The target is a histidine phosphatase family protein from Alphaproteobacteria: MGATIHLVRHGTHDLVAKTLCGRREGVGLGEAGRSEARAVAKRLAGASLTAVYSSPLERTQETAAIIGEACALPVIVEDALIEIDFGAWAGLTFSELDQDPSWREWNADRGRAAVPGGESMAHAQLRVATWLRTIGQRHAGESVAAVSHGDVIKSGVAHILGLPLHFYDRFDIAPGSITTLHIGGEGMKVSALNEVAHE

The starting design is a minibinder of 83 residues: SRRAFYIDPDDLGNPEFRAGLRALARAIARRSRRGIDRAIRRLAREDPRAEYRARGAFLALLKDERKNRRFVRRLERIVERYR

Here is the predicted structure of the unmutated complex.
């Protein structure tokens, strides 16, 4: 008997598509992101959740809070779900990053390249995969939600599918999307990928 | 205002914090605002963030019996699951 885990990418924030926010503080949801989070909460209200987990960053905690309020659940903050440590890249615009050869190398081969002074996607994958295994045992026979970040969710999906991280861009994880996993002693499965809910 | 009660898993390893969560669950079940305030202060001695994380989160629970019972049940289960 395994756990059902709904991985949620936090809702849209004001800096999306302009700036690599990374782990910077003070980046919360915009109104579109709150609308996305309400749609997720409505979709998951019927999922019989027993726990809600969140990355420690404001945008993920805001998304998780909306889910937790709708489901009458406390939010458990998990460091394992945090965004990739982008080091000195955090806070730069994508225009600035596009001029950095290391940024291009990172995106050309995330299975090999690491963020200078930061975290590799392989390290993020390890912490997420370890956490998923723990959740599979802790919540056997139950359903939970976990709010995290796009590349972190991708690393977890890649782990389950045996997909090399070099191919991280072969699928999308949209803001406010739900990716449903089953994790148990019998194995791991992606039951749904990148589901977008509507209010 | 804050809409959810946040728990740090590291605090769940602390027996004094778990005792505070049990006190909170009992106070919510009894709909006791003074009991809730005491439990929050008890939790805040172990993790000062608990006072700010919990502010305002419980007003809806005091007014909605179904949400109250669900929240209490889930909180107790979290505490028992972590020891």
């Amino acid at each position: 008997m395994g756990a059902t885990i709904h991985l949620v990418r936090h809702g849209t924030h004001d800096l999306v598509a302009k700036t690599l926010c990374g782990r910077r503080e003070g980046v919360g949801l915009g109104e579109a992101g709150r609308s996305e989070a309400r749609a997720v909460a409505k979709r998951l209200a019927g999922a019989s959740l027993t726990a809600v987990y969140s990355s420690p960053l404001e945008r993920t905690q805001e998304t998780a809070a909306i889910i937790g309020e709708a489901c009458a659940l406390p939010v458990i903050v998990e460091d394992a779900l945090i965004e990739i440590d982008f080091g000195a890249w955090a806070g730069l615009t994508f225009s600035e990053l596009d001029q950095d050869p290391s940024w291009r190398e990172w995106n050309a081969d995330r299975g090999r390249a690491a963020v200078p002074g930061g975290e590799s996607m392989a390290h993020a994958q390890l912490r997420v995969a370890t956490w998923l295994r723990t959740i599979g045992q802790r919540h056997a026979g139950e359903s939970v939600a976990a709010v995290s970040h796009g590349d972190v969710i991708k690393s977890g999906v890649a782990h389950i599918l045996g997909l090399p991280l070099h191919f991280y861009d072969r699928f999308d994880i949209a803001p406010g999307s739900i990716t449903t996993l089953h994790i148990g002693g019998e194995g791991m499965k992606v039951s749904a990928l990148n589901e977008v809910a509507h209010e | 205002s804050r809409r959810a009660f946040y728990i740090d898993p590291d605090d769940l390893g602390n027996p004094e914090f778990r005792a505070g969560l049990r006190a909170l669950a009992r106070a919510i079940a009894r709909r006791s605002r003074r009991g809730i305030d005491r439990a929050i202060r008890r939790l805040a001695r172990e993790d000062p963030r608990a006072e700010y994380r919990a502010r305002g989160a419980f007003l809806a629970l005091l007014k909605d019996e179904r949400k109250n019972r669900r929240f209490v049940r889930r909180l107790e289960r979290i505490v028992e699951r972590y020891r």

The site centres on target Pro74 and the strand that follows it, Val75, Ile76 and Val77. Binder residues 5 to 7 pair with this strand through backbone hydrogen bonds. The binder's last helix runs from target Ala72 and Leu73 across to target Arg138 and Glu142, and its first helix begins near target Glu78 and Asp79.

All structures and outcomes here are predictions about the interface, with no experiment behind them. Each round makes one or more mutations in the binder and compares the variant with the baseline, the best design so far. Residues belong to the binder unless marked as the target's.

Round 1 puts tryptophan in place of Arg70 and tyrosine in place of Arg74. Predicted affinity decreases. In the starting design, Arg70 rests against target Ala72, and Arg74 against target Thr50 and Leu73. The rings may fit there less well than flexible arginines, but the variant cannot be placed reliably on the target, so its contacts are unknown.

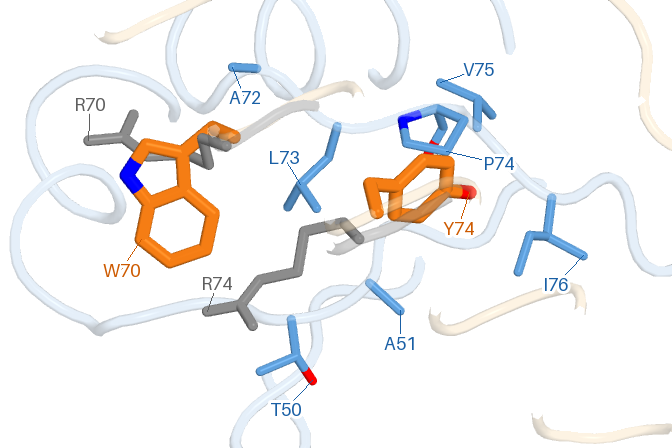
Tryptophan at 70 and tyrosine at 74 are overlaid on the baseline pose near target Thr50, Ala72 and Leu73, with old side chains gray, new ones orange and target residues blue. Each close-up shows one of several predicted models, with close polar atoms joined by dashes; the discussion ignores those that don't recur across predictions.

Round 2 has tyrosine in place of Ile7, asparagine in place of Pro9 and tyrosine in place of Arg81. Computed binding goes down sharply. Ile7 and Pro9 lie along the target strand in the baseline, while Arg81 forms a salt bridge with target Glu142. With both regions changed and no dependable model of the complex, the loss cannot be assigned to one mutation.

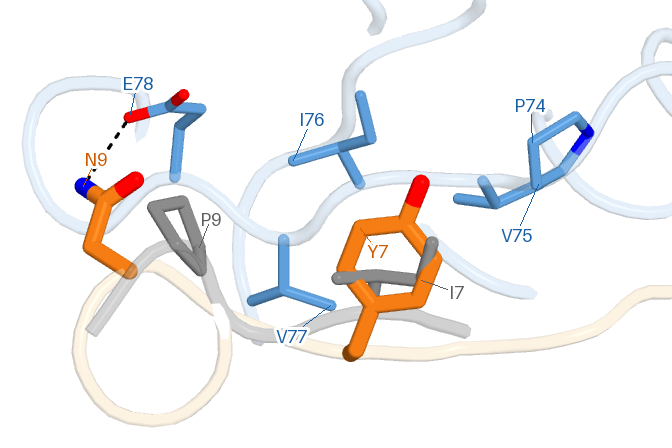
Tyrosine at 7 and asparagine at 9 are shown with target Pro74 through Glu78.

Round 3 tests arginine in place of Pro9 alone. Predicted affinity increases greatly. Proline touches target Ile76, Val77 and Glu78, but it has no backbone NH to donate. Arginine makes a backbone hydrogen bond with target Val77 and a salt bridge with target Glu78, and Leu12 now settles against target Ile76. The longer strand pairing and the matched charges probably outweigh the like charges that come together, Arg9 near target Arg138 and Asp10 near target Asp79. This variant becomes the baseline.

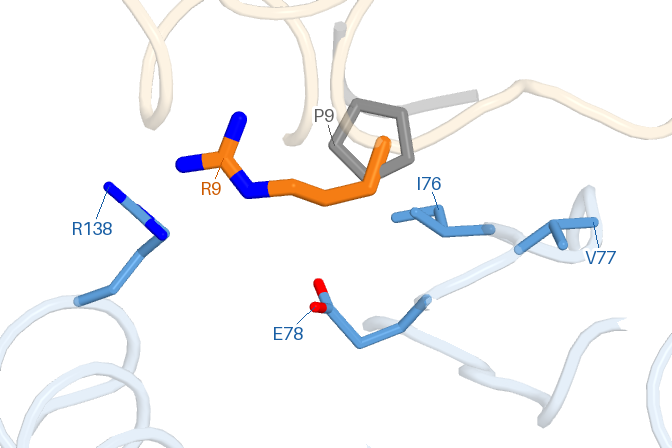
Arginine in place of Pro9 appears with target Ile76, Val77, Glu78 and Arg138.

Round 4 combines phenylalanine in place of Leu24, glutamate in place of Arg77 and alanine in place of Arg81. It scores below the baseline. Both arginines form salt bridges with target Glu142, whereas Glu77 has no lasting partner and Ala81 only grazes target Arg138. Position 24 makes no stable contact with either side chain. The lost charge pairing is a plausible cause, although an effect of Phe24 on the fold cannot be excluded.

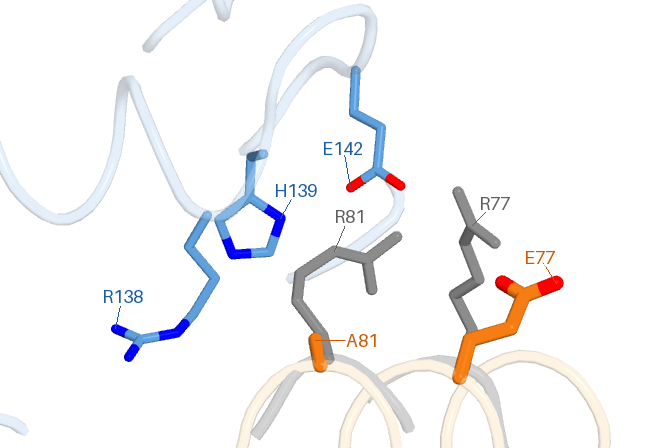
Glutamate at 77 and alanine at 81 are drawn with target Arg138, His139 and Glu142.

Round 5 brings glycine in place of Arg3, valine in place of Tyr6 and tyrosine in place of Ile7. The set is predicted to be very harmful. In the baseline, Arg3 pairs with target Glu69, Tyr6 covers target Gln61, Val75 and Val77, and Ile7 lies against target Pro74. The variant's pose is too uncertain to show which of these contacts survive.

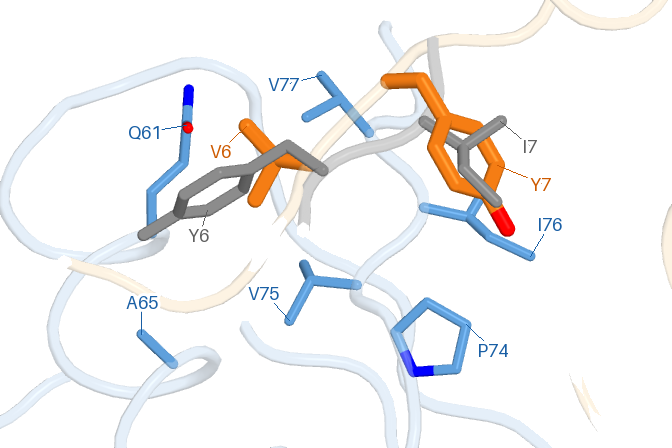
Valine at 6 and tyrosine at 7 are shown with target Gln61, Pro74, Val75 and Val77.

In round 6, with histidine in place of Arg3 and tryptophan in place of Arg74, computed binding goes far down. His3 loses the salt bridge with target Glu69. Trp74 trades arginine's hydrogen bond to the backbone of target Leu49 for one to target Thr50, and spreads over target Leu73, Pro74 and Ile76. Meanwhile Ile78 loses touch with target Pro74, so the large ring may be displacing a useful neighbour. A side chain can touch more of the target in a design that ranks lower.

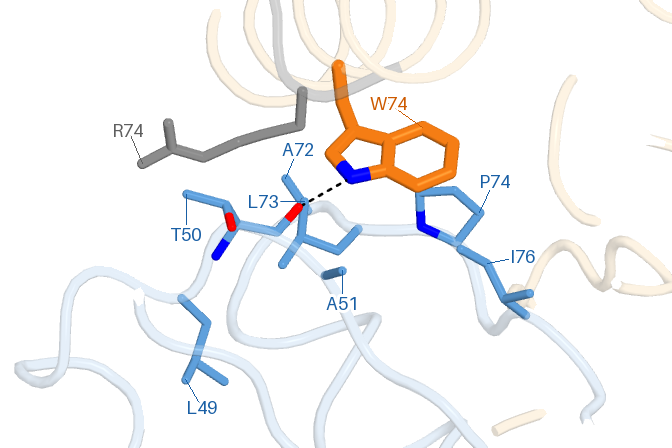
Tryptophan in place of Arg74 is seen among target Leu49, Thr50, Leu73, Pro74 and Ile76.

Round 7 uses methionine in place of Phe71 and valine in place of Arg81, and predicted affinity decreases. Methionine meets the same target residues as the ring does, Ala72, Leu73 and Pro74. Val81 still touches target Arg138, but lacks arginine's hydrogen bond to that residue's backbone and its salt bridge with target Glu142. A poorer fit at either position could be responsible.

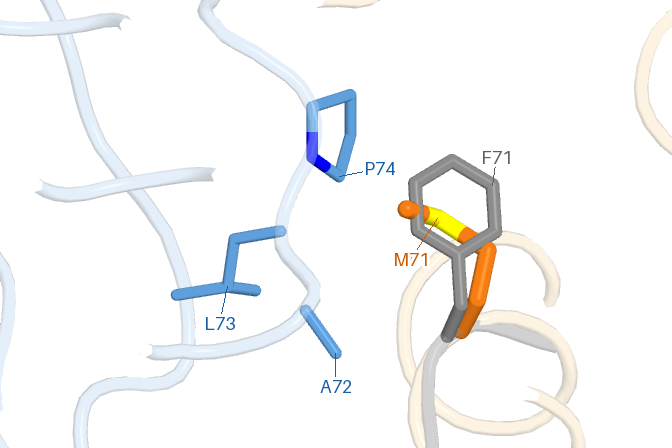
Methionine in place of Phe71 is drawn beside target Ala72, Leu73 and Pro74.

Round 8 introduces proline in place of Ile7, alanine in place of Leu75 and tryptophan in place of Arg81. The variant scores far below the baseline, and no trustworthy pose emerges. Leu75 only brushes target Pro74 in the baseline, but Ile7 makes backbone hydrogen bonds with target Val75 and Val77. Proline cannot supply the NH for that pairing, which makes it a likely contributor, though the other mutations may add to the loss.

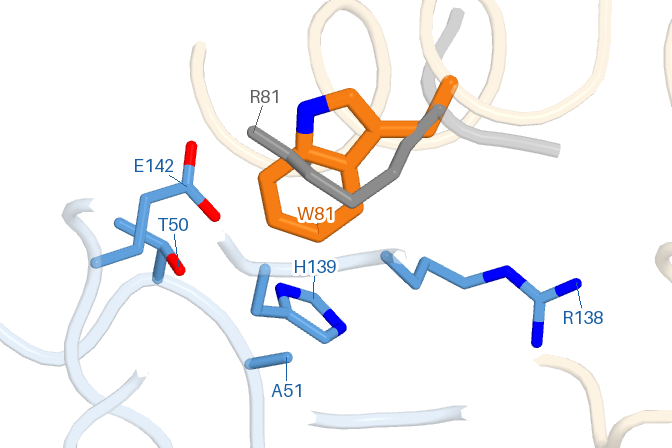
Tryptophan in place of Arg81 is overlaid on the baseline pose near target Arg138, His139 and Glu142.

Round 9 places histidine in place of Arg77, aspartate in place of Ile78 and tyrosine in place of Arg81. Predicted affinity decreases steeply. Both arginines that pair with target Glu142 are gone, and a charge replaces the hydrocarbon lying on target Pro74 and Ile76. Burying a carboxylate is usually costly, but without a reliable structure that explanation remains an inference.

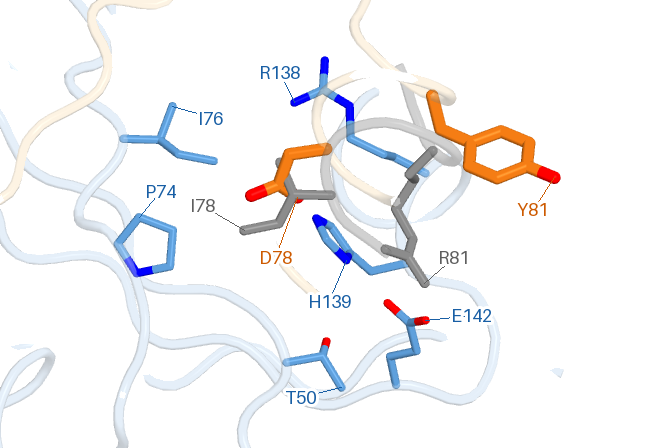
Aspartate at 78 and tyrosine at 81 appear with target Pro74, Ile76, Arg138 and Glu142.

Round 10, tyrosine in place of Phe71, is predicted to be harmless, with no clear gain. Either ring covers target Ala72, Leu73 and Pro74, and the added hydroxyl finds no hydrogen-bond partner on the target. The baseline keeps phenylalanine.

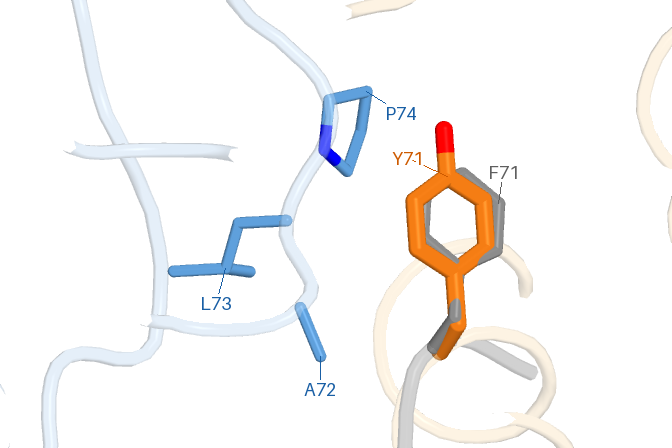
Tyrosine in place of Phe71 is shown with target Ala72, Leu73 and Pro74.

Round 11 tries methionine in place of Ile7. Computed binding goes down. Methionine keeps the contact with target Pro74 and the backbone bond with target Val77, but both it and Phe5 lose their backbone bonds with target Val75. New contacts from Ser1 to target Glu62 and from Arg3 to target Glu58 do not make up the difference. Isoleucine is branched at its beta carbon and favors an extended backbone, so it probably holds the strand pairing in better shape.

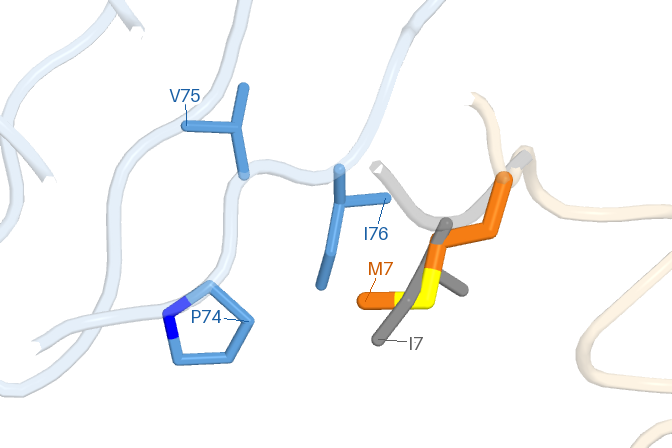
Methionine in place of Ile7 is drawn with target Pro74, Val75 and Ile76.

Round 12 has tryptophan in place of Ile7, leucine in place of Lys67 and isoleucine in place of Tyr82. It scores far below the baseline. Lys67 makes only glancing contact beforehand, whereas Tyr82 forms hydrogen bonds with target Tyr53 and Arg138 that an isoleucine side chain cannot make. Their loss and the added bulk at position 7 are both plausible causes, and the variant's uncertain placement leaves the question open.

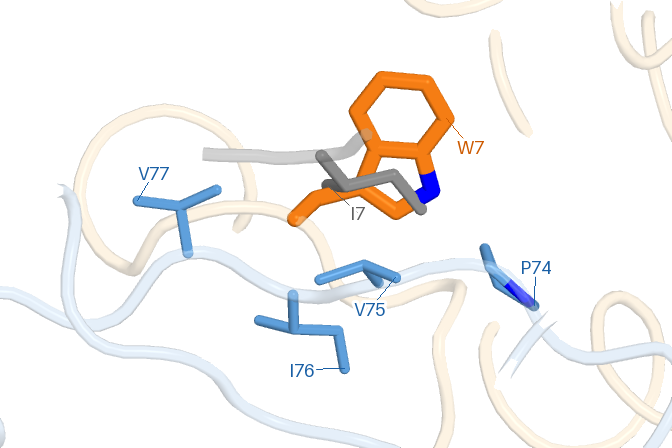
Tryptophan in place of Ile7 is overlaid on the baseline pose along target Pro74 through Val77.

Round 13 makes one mutation, serine in place of Ile78, and predicted affinity decreases by a large margin. Isoleucine sits on target Pro74 and Ile76, while the small, polar serine loses the first and scarcely reaches the second. This is direct evidence that position 78 matters in the predictions, most likely because it covers this nonpolar patch. The same reasoning fits the aspartate of round 9.

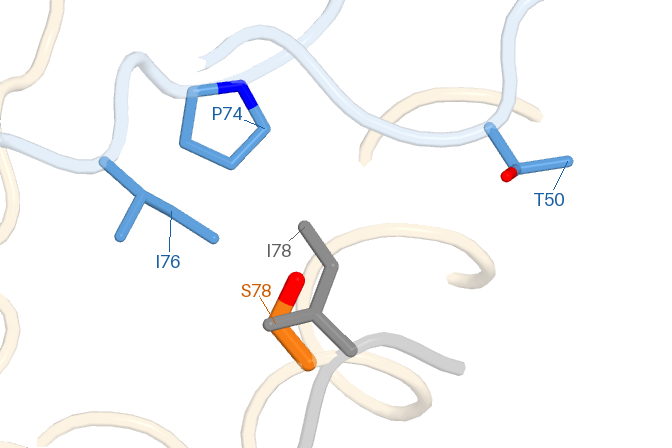
Serine in place of Ile78 appears with target Thr50, Pro74 and Ile76.

Round 14 combines methionine in place of Phe5, alanine in place of Arg74 and leucine in place of Arg81. Computed binding goes up, and all three mutations join Arg9 in the baseline. Met5 preserves the contact with target Pro74 and the backbone bond with target Val75. Ala74 gives up the hydrogen bond to target Leu49 and only skims the surface, while Lys67 gains contact with target Ala72.

Leu81 stays against target Arg138 without arginine's polar bonds, so the salt bridge from position 81 is dispensable here, where Arg77 still pairs with target Glu142. Leucine may fill this space better than alanine or valine. Still, the contacts do not clearly explain the gain, and no single mutation can be credited.

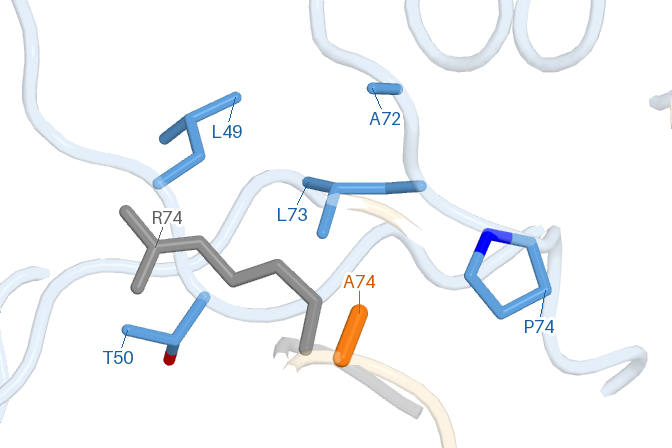
Alanine in place of Arg74 is shown with target Leu49, Thr50, Ala72, Leu73 and Pro74.

Round 15 puts leucine in place of Asp8. Predicted affinity is essentially unchanged. Aspartate hardly reaches target Val77 and leucine lies against it, but the extra nonpolar contact brings no evident benefit. Asp8 stays.

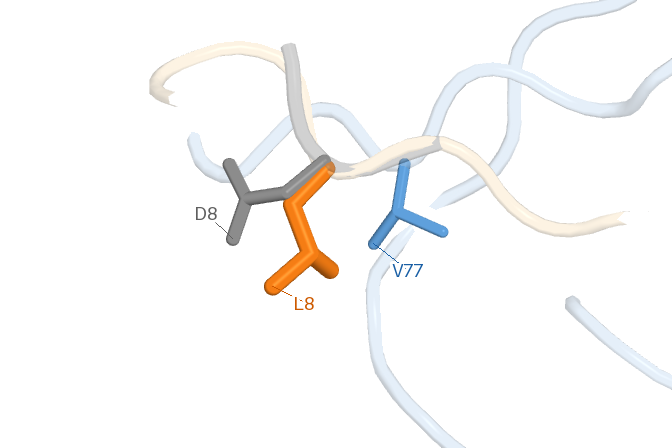
Leucine in place of Asp8 is drawn beside target Val77.

Round 16 tests tyrosine in place of Ile78, which scores about level with the baseline. The ring still covers target Pro74 and Ile76, and tyrosine adds a contact with target Ala51 and a hydrogen bond to the backbone of target Thr50. Taken with the serine result, this suggests that covering the patch matters more than the exact shape that covers it. Isoleucine is retained.

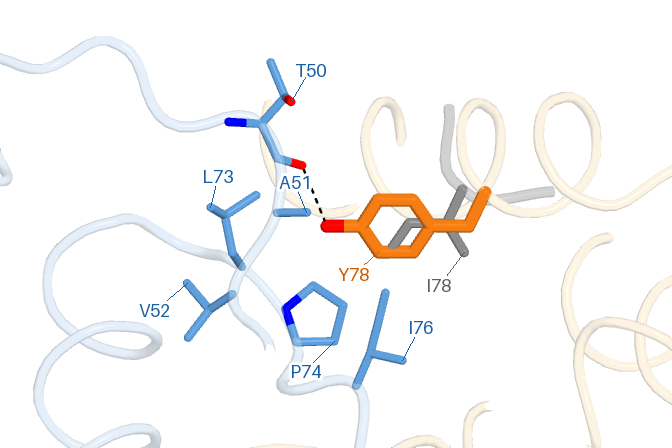
Tyrosine in place of Ile78 is seen with target Thr50, Ala51, Pro74 and Ile76.

Round 17 brings arginine in place of Asp10 and alanine in place of Phe58. The pair is predicted to be helpful, and both are carried forward. Asp10 sits close to the equally negative target Asp79, and arginine turns that encounter into a salt bridge. Position 58 has no lasting target contact before or after, and Tyr6 loses a hydrogen bond to the backbone of target Gln61. The charge reversal offers a natural explanation, although it is not tested apart from Ala58.

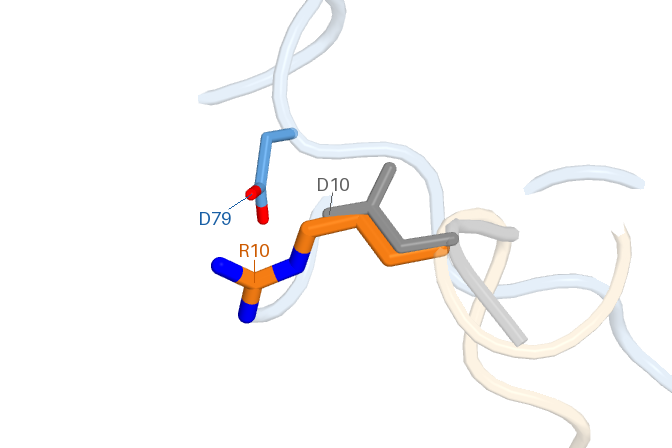
Arginine in place of Asp10 is shown with target Asp79.

Round 18 uses proline in place of Ala4, arginine in place of Met5 and alanine in place of Arg53. Computed binding goes down heavily. Position 4 leaves target Ala65. Arg5 lies against target Val77, without methionine's contact with target Pro74 or its backbone bond with target Val75. Tyr6 loses target Gln61 and Val77, and the faint contacts of Arg53 with those residues vanish too. The binder strand appears to have shifted out of its pairing.

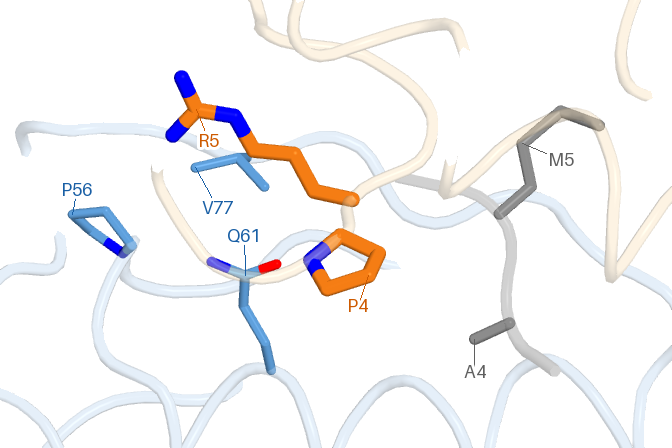
Proline at 4 and arginine at 5 are shown near target Pro56, Gln61 and Val77, with the baseline binder overlaid on the variant's pose.

The best design overall is the variant from round 17: SRRAMYIDRRDLGNPEFRAGLRALARAIARRSRRGIDRAIRRLAREDPRAEYRARGAALALLKDERKNRRFVRALERIVELYR

It differs from the start by Met5, Arg9, Arg10, Ala58, Ala74 and Leu81. Its predicted affinity is far higher, and its interface is modelled with confidence.

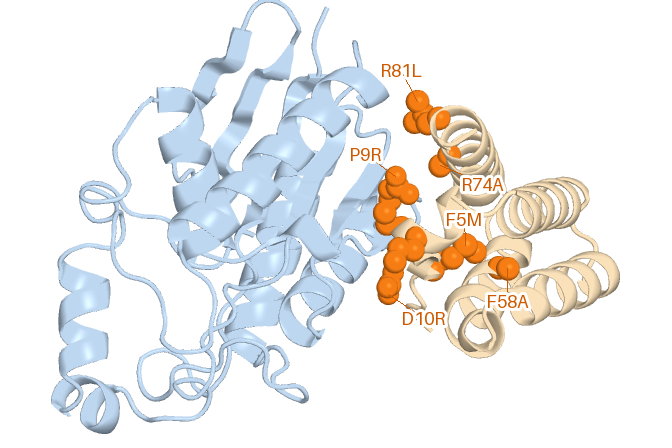
The whole final complex has the target in pale blue and the binder in pale orange, with side chains that differ from the start as orange spheres.

The predictions favor a binder that pairs a short strand with target Val75 and Val77, using the backbone at positions 5, 7 and 9. Isoleucine is the best residue tried at 7, methionine or phenylalanine at 5 keeps contact with target Pro74, and Tyr6 lies across the target strand. Position 9 does much better with arginine, which offers a backbone NH and a positive charge for target Glu78. The best design also meets target Asp79 with arginine at 10.

On the last helix, the predictions favor an aromatic ring at 71 and a side chain with ample nonpolar surface, isoleucine or tyrosine, at 78. Around these, the best design has Arg77 paired with target Glu142, Leu81 and Tyr82 against target Arg138, and only an alanine at 74.

The choices to avoid are mutations that disturb the strand pairing, including proline along it, and a small polar residue at 78. On the weaker evidence of combined mutations, the predictions also disfavor aromatic rings at 7, 74 and 81, and acidic side chains facing the target's nonpolar patch or its own acidic residues.